Mutating a minibinder against thioredoxin-dependent peroxiredoxin

The target, thioredoxin-dependent peroxiredoxin: MKPGDKVEDFTLQNQDGEDVSLSNFKGSPVVLFFYPRADTPGCTIESCGFRDAFKKFQKEGIVVLGISRDTVKAQKKFKDKYDLPYDLLADDEMTLINRYDLIKPKNMYGKLVKGVKRTTYLIGPDQRLIHIFEDVKPEGHAEEVLALLKKQSKKD

The starting binder, 91 residues long: GKKYTKEEIKKLLFKLLMKLFKPGFDEKKALKEAKVIAKIMKENEGDEEEREDLEDAFMDDLMELHDKYKNSKSKKIKEILKILFEILFGQ

Predicted complex (target, then binder):
Amino acid sequence: MKPGDKVEDFTLQNQDGEDVSLSNFKGSPVVLFFYPRADTPGCTIESCGFRDAFKKFQKEGIVVLGISRDTVKAQKKFKDKYDLPYDLLADDEMTLINRYDLIKPKNMYGKLVKGVKRTTYLIGPDQRLIHIFEDVKPEGHAEEVLALLKKQSKKD
Amino acid sequence: GKKYTKEEIKKLLFKLLMKLFKPGFDEKKALKEAKVIAKIMKENEGDEEEREDLEDAFMDDLMELHDKYKNSKSKKIKEILKILFEILFGQ
Repeated sequence: MKPGDKVEDFTLQNQDGEDVSLSNFKGSPVVLFFYPRADTPGCTIESCGFRDAFKKFQKEGIVVLGISRDTVKAQKKFKDKYDLPYDLLADDEMTLINRYDLIKPKNMYGKLVKGVKRTTYLIGPDQRLIHIFEDVKPEGHAEEVLALLKKQSKKD
Repeated sequence: GKKYTKEEIKKLLFKLLMKLFKPGFDEKKALKEAKVIAKIMKENEGDEEEREDLEDAFMDDLMELHDKYKNSKSKKIKEILKILFEILFGQ
């Protein structure tokens, strides 16, 4: 998938067991950020960064969705623990993670390990891809995303 | 010594890993923390399920940190990452 492509719709349950579809957000830009596992250091830094900037995203009409392979229950615990003000989607069957090819191998000290690549998709109000942040560094990421979306808004 | 629970070990690892994601952490203190956790793991009687749970929880973060510091010339950072890898895969 590349910038300009229409993003294929999906439906996942949020932390409360409610169905959330991408198509629900037509008319709004969507930030879809994938993290490897709820309540781990990198994921916590990234998610709290989006929480701390959340009012700025709301002011711009931007929807923020977190996604990982955690269960509905684990996403609820994570959301409550850190007072995250946006939905966390449970991709516990790894349907969307596999669709986007987010599992990557790495050789570490002679051993092959596999993990979920921290990735963020920016989706326009027209449901077309604006940008992909690959190999996301959790520190400062929310500000990076907001800056890019504001730049895109000014071109209109 | 005190035998540490899985939850206590997870808290120690969580705290150290959080430090490594942020700029400007105290490398000497972080190395000491890594060595303390390694000693705790060595003194535990080797619960393979416990080690696998720690791996499931933290290996993705370690992979990201390994990439973050791959070009670092700091001997302390390289030693910290190797210690953490041995804790999660260590035998």

The binder's first helix covers a largely nonpolar target patch around Pro41 and Ile45. Its third helix brings acidic side chains to the target's Arg69, Lys106 and Arg118 and, with the fourth helix, lies against the target stretch from Met108 to Val113. All structures and binding changes described here are computed by a model, not measured.

What does Phe85→Ser do in the binder's fourth helix?

Prediction: Predicted affinity is about the same, and the starting design remains the current lead. Phenylalanine contacts the target's Met108, Tyr109 and Lys111, while serine reaches only Tyr109. Contacts shift elsewhere too, and gains such as the binder's Phe89 reaching target Met108 may offset the losses.

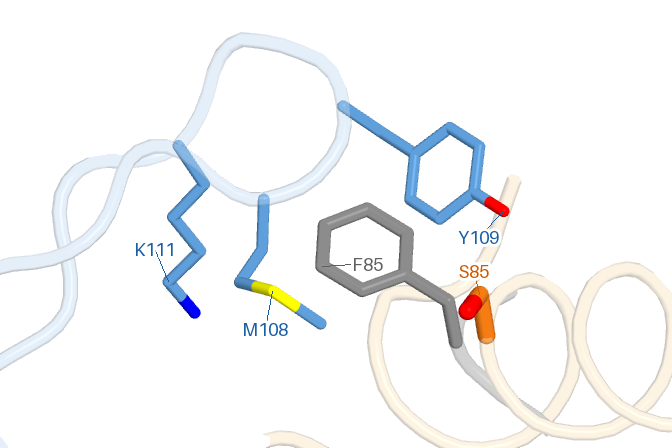
Phe85→Ser, with the old side chain in gray, the new one in orange and the target's Met108, Tyr109 and Lys111 in blue. These views use one predicted model apiece and draw its polar contacts as dashes; the discussion ignores those that don't recur across predictions.

What happens with Asp56→Trp and Asp60→Tyr in the third helix?

Prediction: Predicted affinity falls. Trp56 keeps the backbone hydrogen bond to target Arg37 and also leans against that residue. Tyr60 touches the target's Pro36, Arg37 and Gly115, but gives up aspartate's salt bridge to Arg69 and hydrogen bond to the Val116 backbone. Bulky rings may suit this polar area poorly, though neither mutation is tested alone.

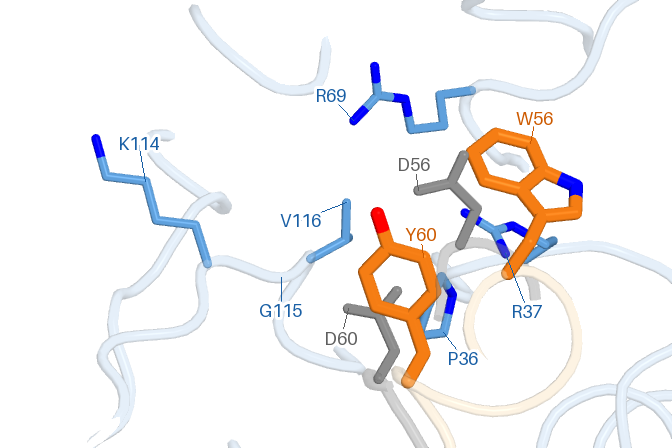
Asp56→Trp and Asp60→Tyr beside the target's Pro36, Arg37, Arg69 and Val116.

How does Met18→Gln fare in the first helix?

Prediction: This mutant is inferior by the score. Methionine rests on the target's Pro41 and Ile45, whereas glutamine keeps only Ile45. The side chains are similar in length, so the polar amide is probably a poorer match for this nonpolar surface.

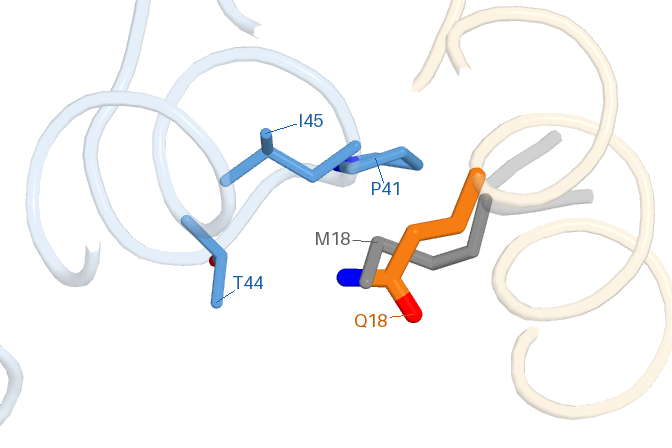
Met18→Gln with the target's Pro41, Thr44 and Ile45.

What about Phe14→Arg in the first helix, together with Phe85→Tyr?

Prediction: Predicted affinity is lower. Phe14 lies against the target's Thr40 and Pro41. Arginine keeps Pro41 and adds a salt bridge to target Asp39 and hydrogen bonds to its backbone, Thr44 and Tyr82, but it comes near the like charge of target Lys81. Tyr85 loses contact with target Lys111, and several polar links from the third helix disappear. The new bonds apparently do not repay these costs, which cannot be pinned on either mutation.

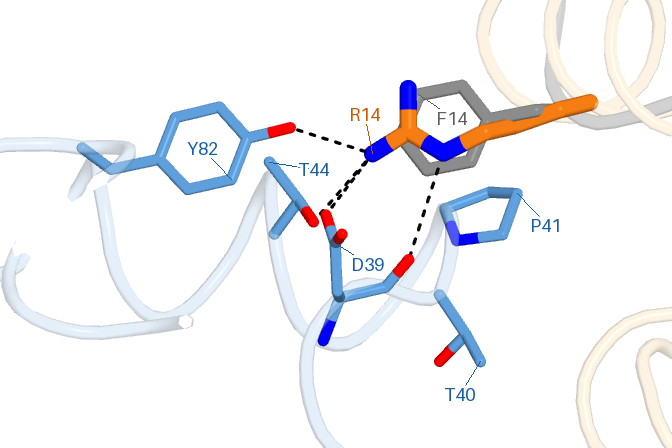
Phe14→Arg among the target's Asp39, Thr40, Pro41, Thr44 and Tyr82.

What does Phe14→Leu do on its own?

Prediction: Predicted affinity falls sharply. Leucine still meets target Pro41 but no longer Thr40, which instead gains a hydrogen bond with the binder's Asp61. Being hydrophobic seems insufficient here, and the broad phenyl ring probably covers the surface in a way a smaller, branched side chain cannot.

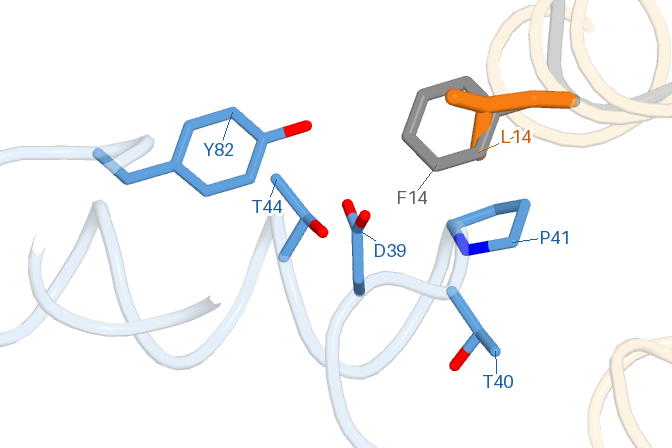
Phe14→Leu near the target's Thr40, Pro41 and Thr44.

And Phe21→Ile, further along the same helix?

Prediction: Predicted affinity is essentially unchanged, and the mutation is not kept. Phenylalanine spans the target's Pro41, Gly42, Ile45 and Pro138, while isoleucine holds just Pro41 and Ile45. Nonpolar contact with those residues may be most of what this position needs.

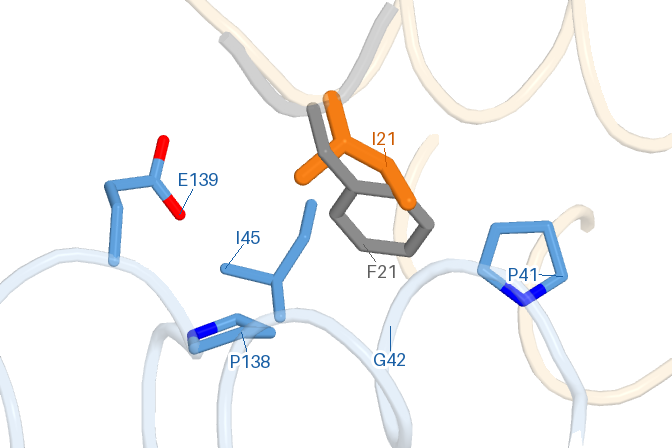
Phe21→Ile with the target's Pro41, Gly42, Ile45 and Pro138.

How do Phe14→His and Asp56→Glu perform together?

Prediction: The mutant is far inferior by the score. His14 retains the target's Thr40 and Pro41 and adds a hydrogen bond to the Asp39 backbone, while Glu56 adds a salt bridge to target Arg37. The binder's His66 loses its hydrogen bond to target Lys106, but the contacts do not explain so large a drop. Partly burying a more polar ring at position 14 is one possible cost.

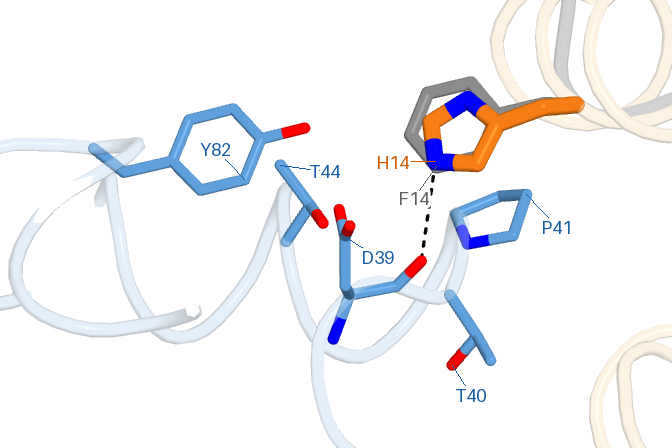
Phe14→His beside the target's Asp39, Thr40 and Pro41.

What is the effect of Pro23→Tyr, in the loop after the first helix?

Prediction: Predicted affinity holds about level, so proline stays. Both residues only graze target Glu139, which suggests that a larger side chain finds little to engage from here.

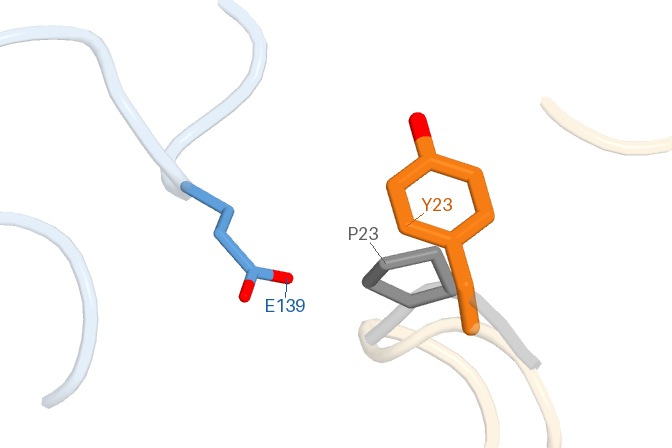
Pro23→Tyr and the target's Glu139.

What follows from Phe21→Asp?

Prediction: Predicted affinity is much lower. The ring's contacts with the target's Pro41, Gly42, Ile45 and Pro138 shrink to a faint touch on Ile45, and the binder's Asp61 loses its salt bridge to target Arg118. Since isoleucine is tolerated, the likely problem is a short, charged side chain where nonpolar cover is needed.

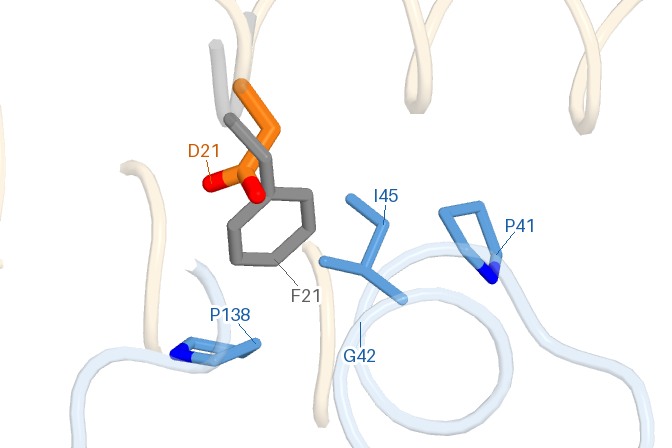
Phe21→Asp with the target's Pro41, Gly42, Ile45 and Pro138.

What if Met18→Leu is paired with Leu81→Phe in the fourth helix?

Prediction: Predicted affinity falls. Leu18 contacts the target's Pro41 and Ile45, as methionine does. The binder's Leu81 only skims target Tyr109, and Phe81 has no consistent partner on the target. These small differences leave the result unexplained, and either mutation could be responsible.

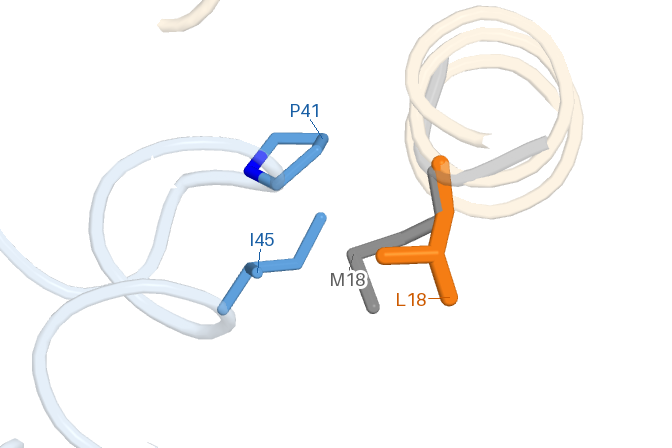
Met18→Leu next to the target's Pro41 and Ile45.

How does Phe89→Asn fare, near the end of the fourth helix?

Prediction: Predicted affinity rises, and this mutant becomes the current lead. Phenylalanine sits against the target's Lys111 and Val113, which asparagine hardly reaches. However, the binder's Phe85 now contacts target Val113, and its Asp60 meets target Gly115. Removing the bulky ring may let these other residues settle more closely.

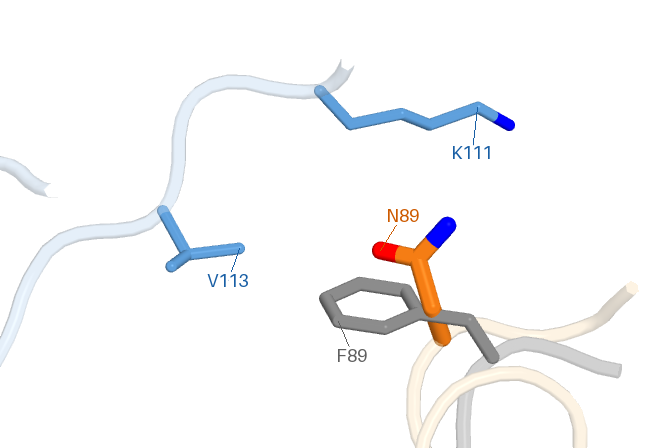
Phe89→Asn with the target's Lys111 and Val113.

What does Lys22→Phe do, in the loop after the first helix?

Prediction: Predicted affinity is higher, so Phe22 joins Asn89 in the current lead. Lysine makes only glancing contact with target Glu139, whereas phenylalanine lies on target Ile45. The ring probably extends the nonpolar cover that the binder's Met18 and Phe21 already give that residue.

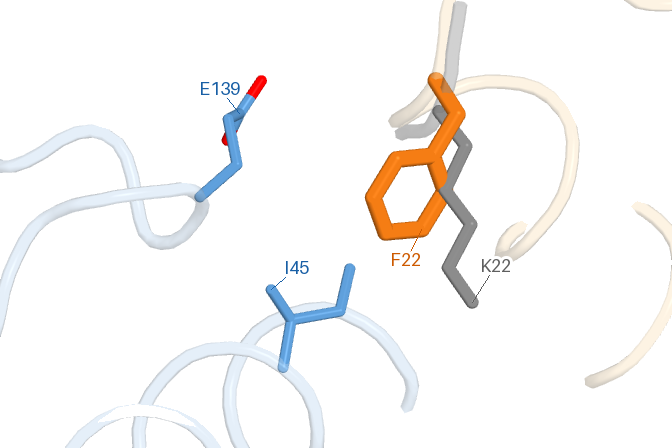
Lys22→Phe with the target's Ile45 and Glu139.

How does Met18→Gln behave in this lead when combined with Leu81→Glu?

Prediction: Predicted affinity falls steeply, and neither mutation is kept. Here Met18 contacts the target's Pro41, Thr44 and Ile45, and glutamine loses Thr44. Glu81, like leucine, scarcely meets target Tyr109. The binder also loses Asp56's salt bridges to target Arg37 and Arg69, and His66's hydrogen bond to target Lys106. The direction agrees with Met18→Gln alone, but the larger drop could reflect Glu81 or the changed lead.

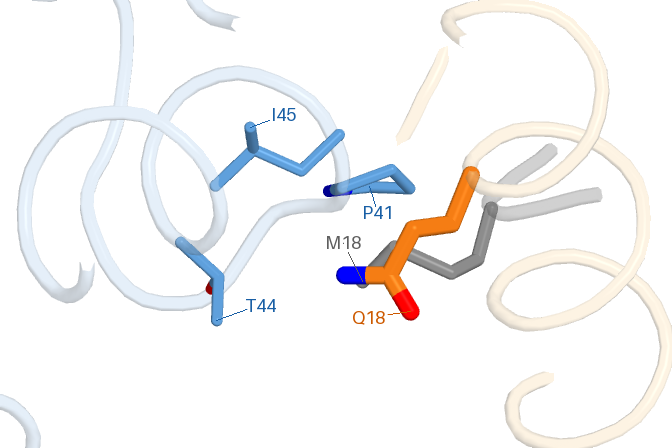
Met18→Gln beside the target's Pro41, Thr44 and Ile45.

What comes of Phe21→Tyr with Asp60→Asn?

Prediction: This mutant is superior by the score, and both mutations enter the current lead. Tyr21 preserves the ring's contacts with the target's Pro41, Gly42, Ile45 and Pro138. Asn60 gives up the salt bridge to target Arg69 but still touches Pro36 and Gly115 and, unlike the earlier Tyr60, keeps the hydrogen bond to the Val116 backbone. Elsewhere, the binder's Met59 gains contact with target Val113, while its Asp56 and Asp61 lose salt bridges. The contacts offer no clear reason for the gain, and neither mutation can be credited alone.

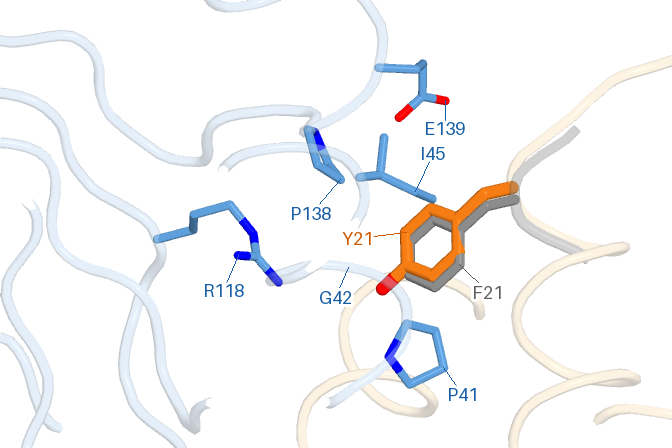
Phe21→Tyr among the target's Pro41, Gly42, Ile45, Arg118 and Pro138.

What happens with Met63→Leu in the third helix and Phe85→Val in the fourth?

Prediction: Predicted affinity is lower, and the current lead stands. Met63 stretches across the target's Lys106, Met108, Val113, Lys114 and Gly115, and leucine misses Lys114 and Gly115. Val85 keeps only target Tyr109, and the binder's Asn60 loses its hydrogen bond to target Val116. The earlier tolerance of Ser85 points toward methionine's reach as the loss that matters, but that mutant still had Phe89, so the inference is uncertain.

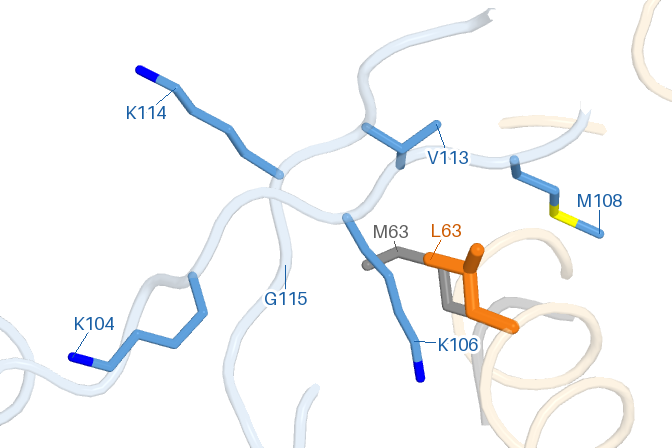
Met63→Leu with the target's Lys106, Met108, Val113, Lys114 and Gly115.

The best design overall carries Phe21→Tyr, Lys22→Phe, Asp60→Asn and Phe89→Asn. Its predicted affinity is far higher than that of the start, and its interface is modelled with confidence.

Its sequence: GKKYTKEEIKKLLFKLLMKLYFPGFDEKKALKEAKVIAKIMKENEGDEEEREDLEDAFMNDLMELHDKYKNSKSKKIKEILKILFEILNGQ

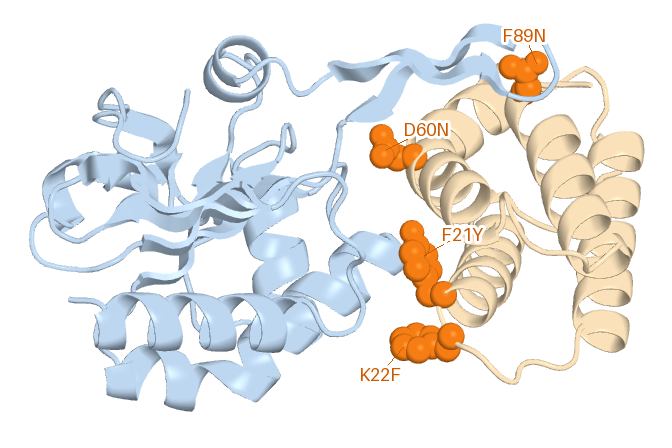
The whole final complex, with the target in pale blue, the binder in pale orange and the side chains that differ from the start as orange spheres.

What does this target want from a binder?

The predictions favor broad nonpolar cover over the target's Pro41 and Ile45. On the binder, that means phenylalanine at 14, methionine at 18, a ring or other sizeable hydrophobic side chain at 21 and phenylalanine at 22, with Leu17 and Phe58 alongside. In the third helix, they favor a compact polar residue at 60 that can hydrogen-bond to the target's Val116 backbone, with no charge required, and probably a long, flexible methionine at 63. The final model also links the binder's Asp61 to the target's Gly42 backbone, Glu64 to target Arg118, His66 and Asp67 to target Lys106, and Lys68 to target Glu139, though none of these positions is varied.

The predictions disfavor leucine at binder position 14, glutamine at 18 and aspartate at 21. With less certainty, because they come in pairs, they also disfavor arginine or histidine at 14 and bulky rings at 56 and 60. Positions 23 and 85 each tolerate a very different side chain in the starting design, and at 89 a small polar residue is preferred to phenylalanine, even though it touches the target less.